User: The target is the THD domain of bovine lymphotoxin-alpha: PAAHLVGDPSTQDSLRWRANTDRAFLRHGFSLSNNSLLVPTSGLYFVYSQVVFSGRGCFPRATPTPLYLAHEVQLFSPQYPFHVPLLSAQKSVCPGPQGPWVRSVYQGAVFLLTRGDQLSTHTDGISHLLLSPSSVFFGAFAL

The starting design is an 87-residue minibinder: GVEPEHLFFALETILIAFESALDLEGGLDEFLIQTVKAIREFLGKPADEVTPKEVIERFESVLKNYPASEQYQEMLRQMIFVMEFLQ

The predicted pose of the binder on its target:
Amino acid sequence: PAAHLVGDPSTQDSLRWRANTDRAFLRHGFSLSNNSLLVPTSGLYFVYSQVVFSGRGCFPRATPTPLYLAHEVQLFSPQYPFHVPLLSAQKSVCPGPQGPWVRSVYQGAVFLLTRGDQLSTHTDGISHLLLSPSSVFFGAFAL
Amino acid sequence: GVEPEHLFFALETILIAFESALDLEGGLDEFLIQTVKAIREFLGKPADEVTPKEVIERFESVLKNYPASEQYQEMLRQMIFVMEFLQ
């Protein structure tokens, strides 16, 4: 089983995942529902995601405190009433004089998943996402 | 044991990630160029002629020989971990 999703550039106020492009796919039973990947079989999976953040600059009057950006991959098992973080990363930008900036956040690791588990993402800093299909992605494949 | 198609599927998926990173850097990051080149070379061989050990050795060479941001170094180290798991 394998899935590779890309970010939808048409939704500027949210991070929506899609599989219906030439650089994305769902194979061998993975499905996408409610912006989440549904795990088709129990086993070990490599789970990964990348997002890219950007901004126009850091100016003392406009950005006097750090801007915190975060991206997280979460697991929802049918057995639990809440999401569990699997991968979590945070970046800070500003304060300080700098011009336009770009920060990418890539994460990946191996996890034991059960059939019926759901993988999803949560992002802080949506207004700074640079939604290029080749640079914002979310996926998993069985080992 | 790892079937050859699992290794190649992993390499194809990893290639997508590194190609995306290289495109973000305008095609100019030598660490990413060499990483993408290595993966493409492995994918150009018959699947039964490539082992996770060979991939690990090549990736470690890239880490040693080419400076990169902490983020890109970690990205490649994570791929080495995946290859170690596939051994």

How does it sit on the target?

Advisor: It has no reliably predicted placement. All structures and binding outcomes here are computed, and none comes from an assay. Each step compares a mutation with the reference, the best design so far.

User: Is the binder predicted to bind better with F9E, in helix 1?

Advisor: F9 has no dependable contacts to start from. No, predicted binding is about the same. Placement stays uncertain with glutamate, so the start remains the reference.

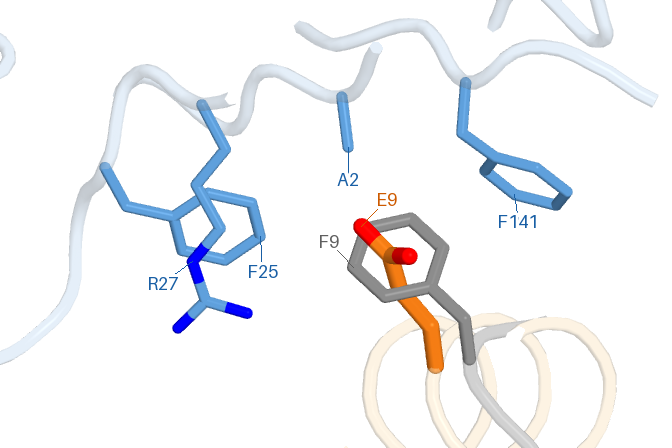
F9E with target A2, F25, R27 and F141, showing the old side chain in gray, the new in orange and target residues in blue. Only one of the repeated predictions is pictured each time, with dashes for its possible hydrogen bonds; the text follows the consensus of the predictions, so the two can differ.

User: Could you check whether I16S, also in helix 1, gives the target a stronger predicted partner?

Advisor: I16's contacts are equally unclear. No, an equivalent one is expected. A small polar side chain leaves the placement unresolved.

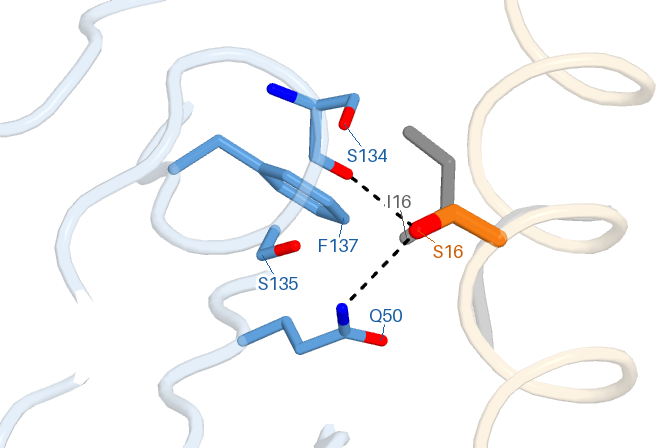
I16S with target Q50, S134, S135 and F137, the old binder overlaid on the new pose.

User: Say we put I16Q at that unplaced position. Predicted gain, loss or no real change?

Advisor: No real change. The longer polar side chain also yields no trustworthy interface to interpret.

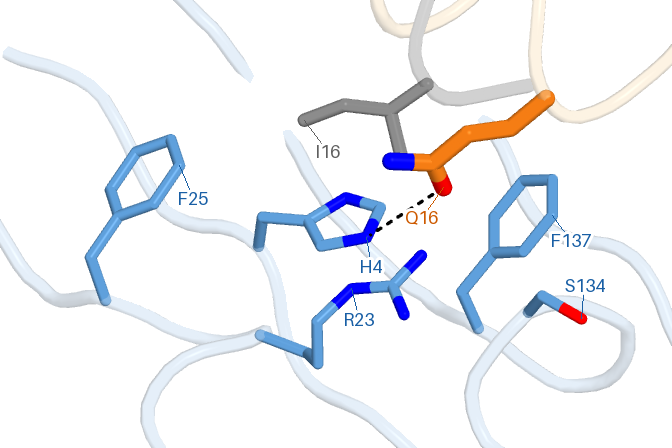
I16Q with target H4, R23, F25, S134 and F137.

User: True or false: A17I, next along helix 1, would boost predicted affinity.

Advisor: A17 has no assignable partners. True, predicted affinity rises greatly, and this becomes the reference. I17 rests against target Y48, Y106 and F137. Its larger hydrophobic side chain probably anchors the helix in an aromatic patch that alanine cannot fill.

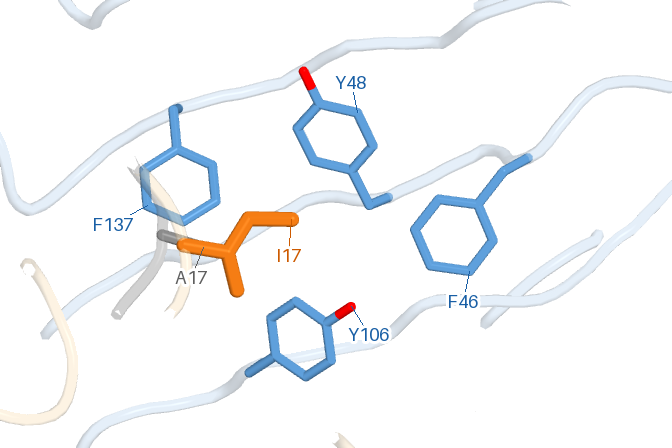
A17I with target F46, Y48, Y106 and F137.

User: V82 in helix 4 touches target F46, F141 and L143. True or false: V82I would outperform the reference in modelled binding.

Advisor: False, they tie, so valine stays. I82 keeps the same partners, suggesting valine already suffices. Binder F9 gains contact with target F141, and binder E19 a salt bridge to target R23, without evident benefit.

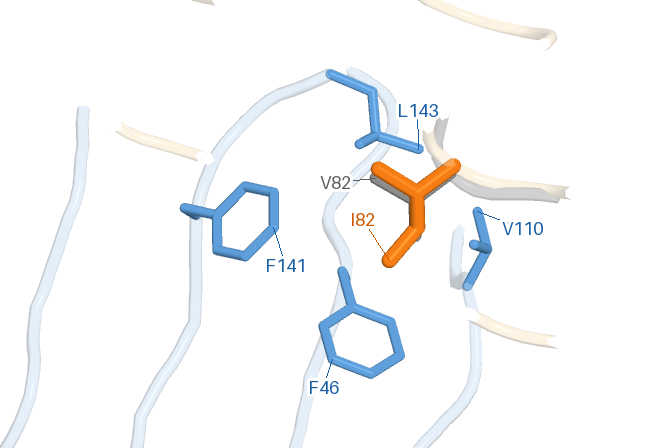
V82I with target F46, V110, F141 and L143.

User: A10 in helix 1 meets target F141. Is binding predicted to be better with A10I?

Advisor: Yes, better, and the mutation is kept. I10 still meets F141, probably covering the ring more fully. Elsewhere, binder I16 reaches target H4 and binder Q71 hydrogen-bonds to target S104, while binder H6 leaves target L143.

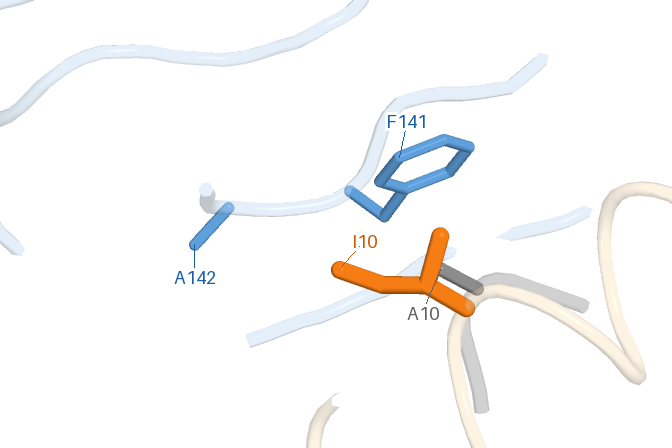
A10I with target F141 and A142.

User: F85 in helix 4 lies against target L44, V110 and L143. Could you check whether F85I makes a stronger predicted partner?

Advisor: Yes, a stronger one, which becomes the reference. I85 keeps V110 and L143 but gives up L44, and binder H6 regains L143. The smaller side chain may let the helices settle more comfortably.

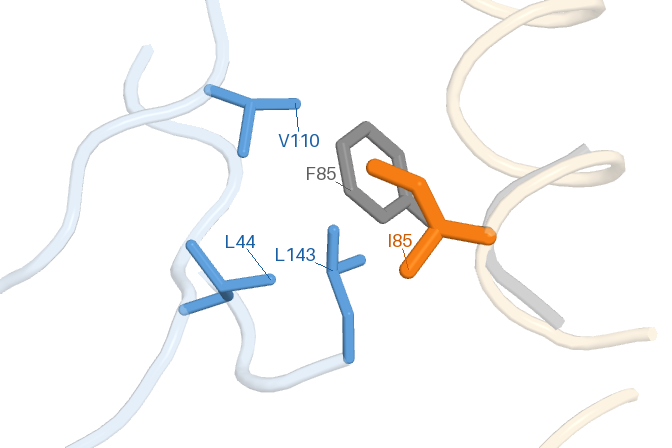
F85I with target L44, V110 and L143.

User: Binder F9 now touches target R27. Say we introduce F9E here. Gain, loss or no real change in computed binding?

Advisor: No real change, so phenylalanine stays. E9 hydrogen-bonds to target H28. Binder T13 and I16 pick up target F25, while other helix 1 contacts, including I17 with target F137, drop away. These exchanges may cancel out.

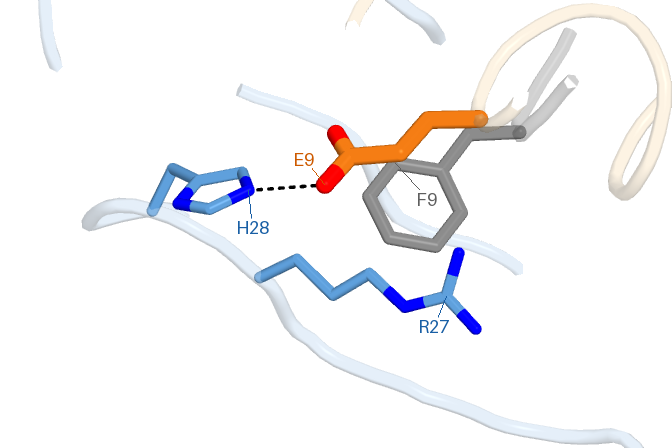
F9E with target R27 and H28.

User: S20 in helix 1 hydrogen-bonds to target Q50 and the backbone of target S134. True or false: S20L would raise predicted affinity.

Advisor: False; predicted affinity falls sharply. L20 touches target Q50, S134, S135 and F137, but its side chain cannot hydrogen-bond. Binder L24 also loses target V52, and binder Q78 its bond to target Y106. Leucine probably crowds a polar site suited to serine.

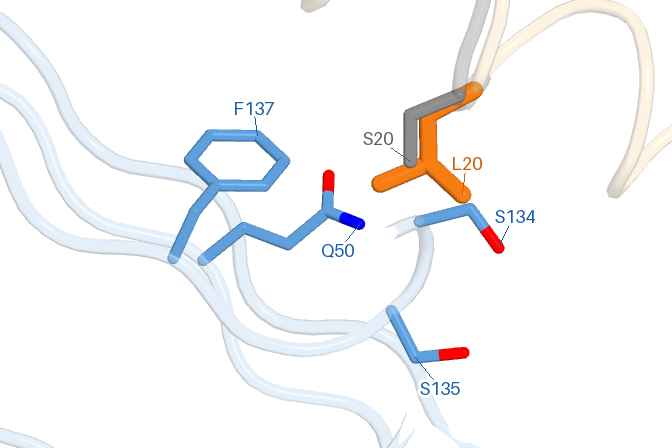
S20L with target Q50, S134, S135 and F137.

User: Q71 in helix 4 currently leans on target Y106. True or false: Q71S would beat the reference in predicted binding.

Advisor: False, the two come out level, and glutamine stays. S71 makes no lasting target contact, while binder S20 gains target F137. The glutamine's contact seems to contribute little in this design.

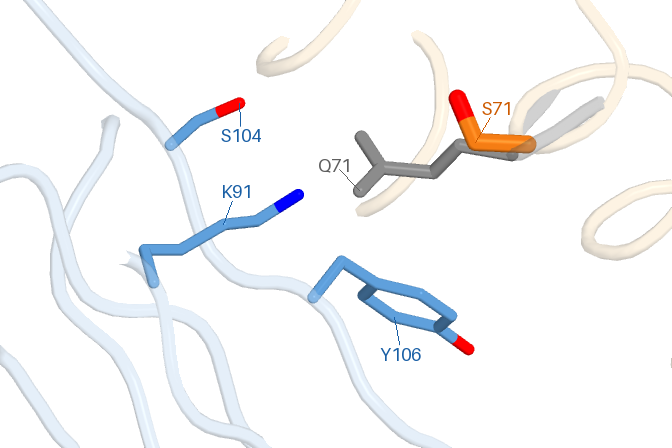
Q71S with target K91, S104 and Y106.

User: Binder I10 sits against target F141. Is I10F expected to bind better?

Advisor: No, worse. F10 still touches F141, and binder H6 and F9 join it, but binder T13 loses that ring and binder Q78 loses target F46. Isoleucine probably fills a space that alanine underfills and phenylalanine crowds.

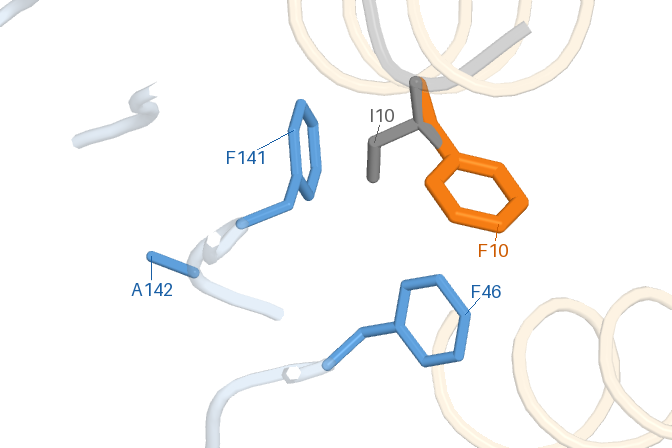
I10F with target F46, F141 and A142.

User: T13 in helix 1 contacts target Y48 and F141. Could you check whether T13F gives a stronger modelled partner?

Advisor: No, a slightly weaker one. F13 keeps F141 and trades Y48 for target A2 and F25. Binder I17 loses target F137, and binder S20 loses its bonds to target Q50 and S134. The ring may nudge the helix out of position.

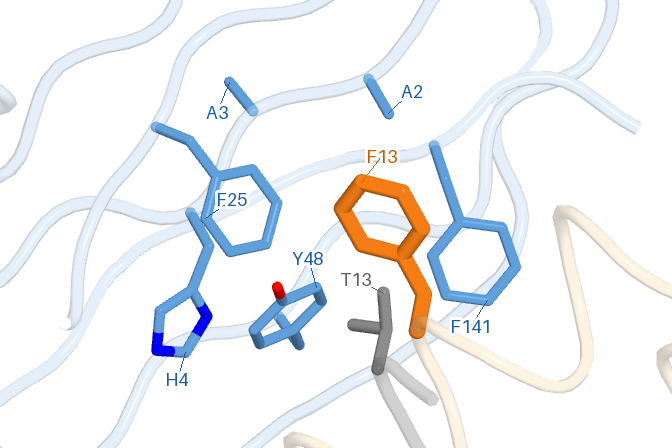
T13F with target A2, A3, H4, F25, Y48 and F141.

User: Binder I17 nestles among target Y48, Y106 and F137. Say we make I17R. Predicted gain, loss or no real change?

Advisor: A large loss. R17 hydrogen-bonds to Y106 and still touches it and F137, but no longer Y48. The bond probably cannot repay the cost of burying a charge in a patch that suits hydrophobic bulk.

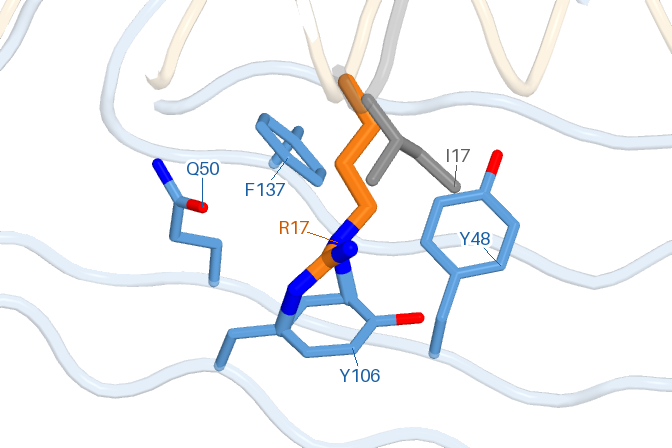
I17R with target Y48, Q50, Y106 and F137.

User: In the current reference, binder V82 touches only target F46. True or false: V82I would now boost computed affinity.

Advisor: False; computed affinity stays level, and valine remains. I82 adds target F141, while binder H6 loses target L143. Again, the extra carbon appears tolerated but unnecessary.

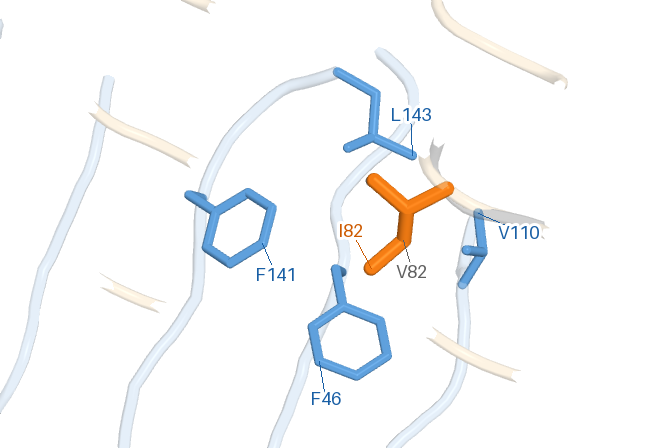
V82I with target F46, V110, F141 and L143.

User: A21 in helix 1 has no consistent target contact. True or false: A21T would outperform the reference in predicted binding.

Advisor: True, slightly, and it is carried forward. T21 just grazes target Q50 and F137. Binder T13 and I16 gain target F25, though T13 loses target Y48, and binder S20 swaps its bond to Q50 for a backbone hydrogen bond to target S135. A small shift of the helix may matter more than threonine's own contacts.

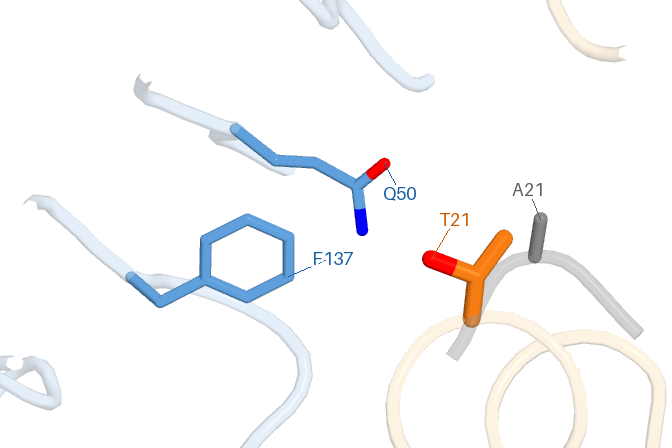
A21T with target Q50 and F137.

User: Q78 in helix 4 touches target F46, Y106 and G108, hydrogen-bonding to Y106 and the G108 backbone. Is binding predicted to improve with Q78L?

Advisor: No, it worsens. L78 retains F46 and G108 but loses Y106 and the hydrogen bonds. Binder Q71 also loses target V105 and its bond to the Y106 backbone. Glutamine's amide probably holds helix 4 against this strand in a way leucine cannot.

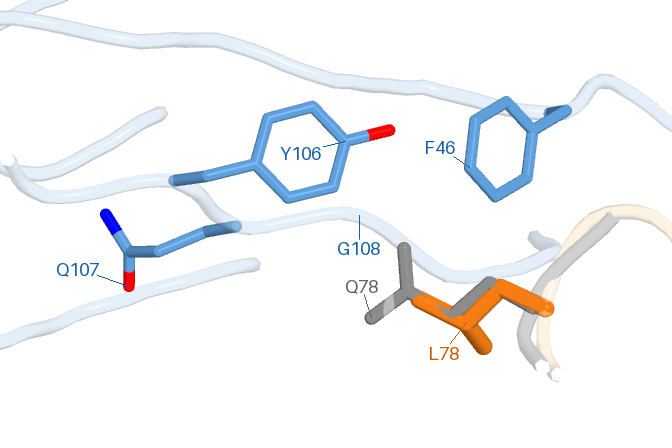
Q78L with target F46, Y106, Q107 and G108.

User: Which design comes out best, and what does this target want?

Advisor: The best carries A10I, A17I, A21T and F85I: GVEPEHLFFILETILIIFESTLDLEGGLDEFLIQTVKAIREFLGKPADEVTPKEVIERFESVLKNYPASEQYQEMLRQMIFVMEILQ

It is predicted to bind far better than the start, with helices 1 and 4 confidently placed on a surface made mostly of target strands.

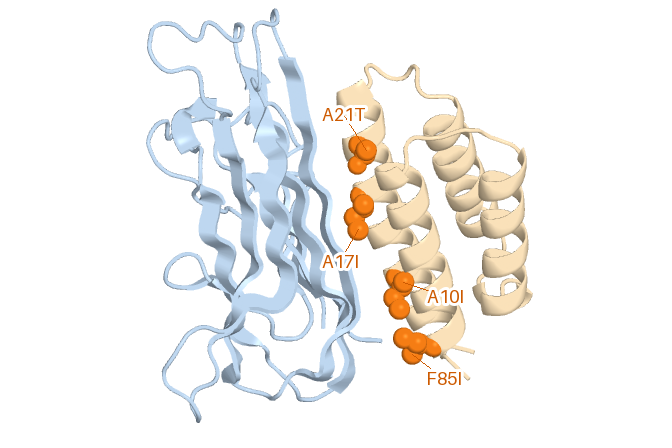
The final complex, with the target pale blue, the binder pale orange and the side chains of A10I, A17I, A21T and F85I as orange spheres.

The predictions favor medium-sized, branched hydrophobic side chains on the target's nonpolar patches. Binder I17, against target Y48 and F137, brings the largest gain, with further gains from I10 on target F141 and I85 on target V110 and L143. Valine and isoleucine serve equally at binder position 82. Binder L24, M75, M79, F81 and L86 extend this surface, though no mutation tests them.

They also favor polar side chains where the target offers hydrogen bonds: a small serine at binder position 20 beside the target's S134 and S135 loop, and glutamine at 78 for target Y106 and G108. Threonine at 21 helps slightly, while F9E and Q71S make little difference.

The modelled results argue against arginine at binder position 17, leucine at 20 or 78, and phenylalanine at 10 or, more mildly, 13. They favor side chains matched to each site's size and polarity over ones that simply touch more of the target.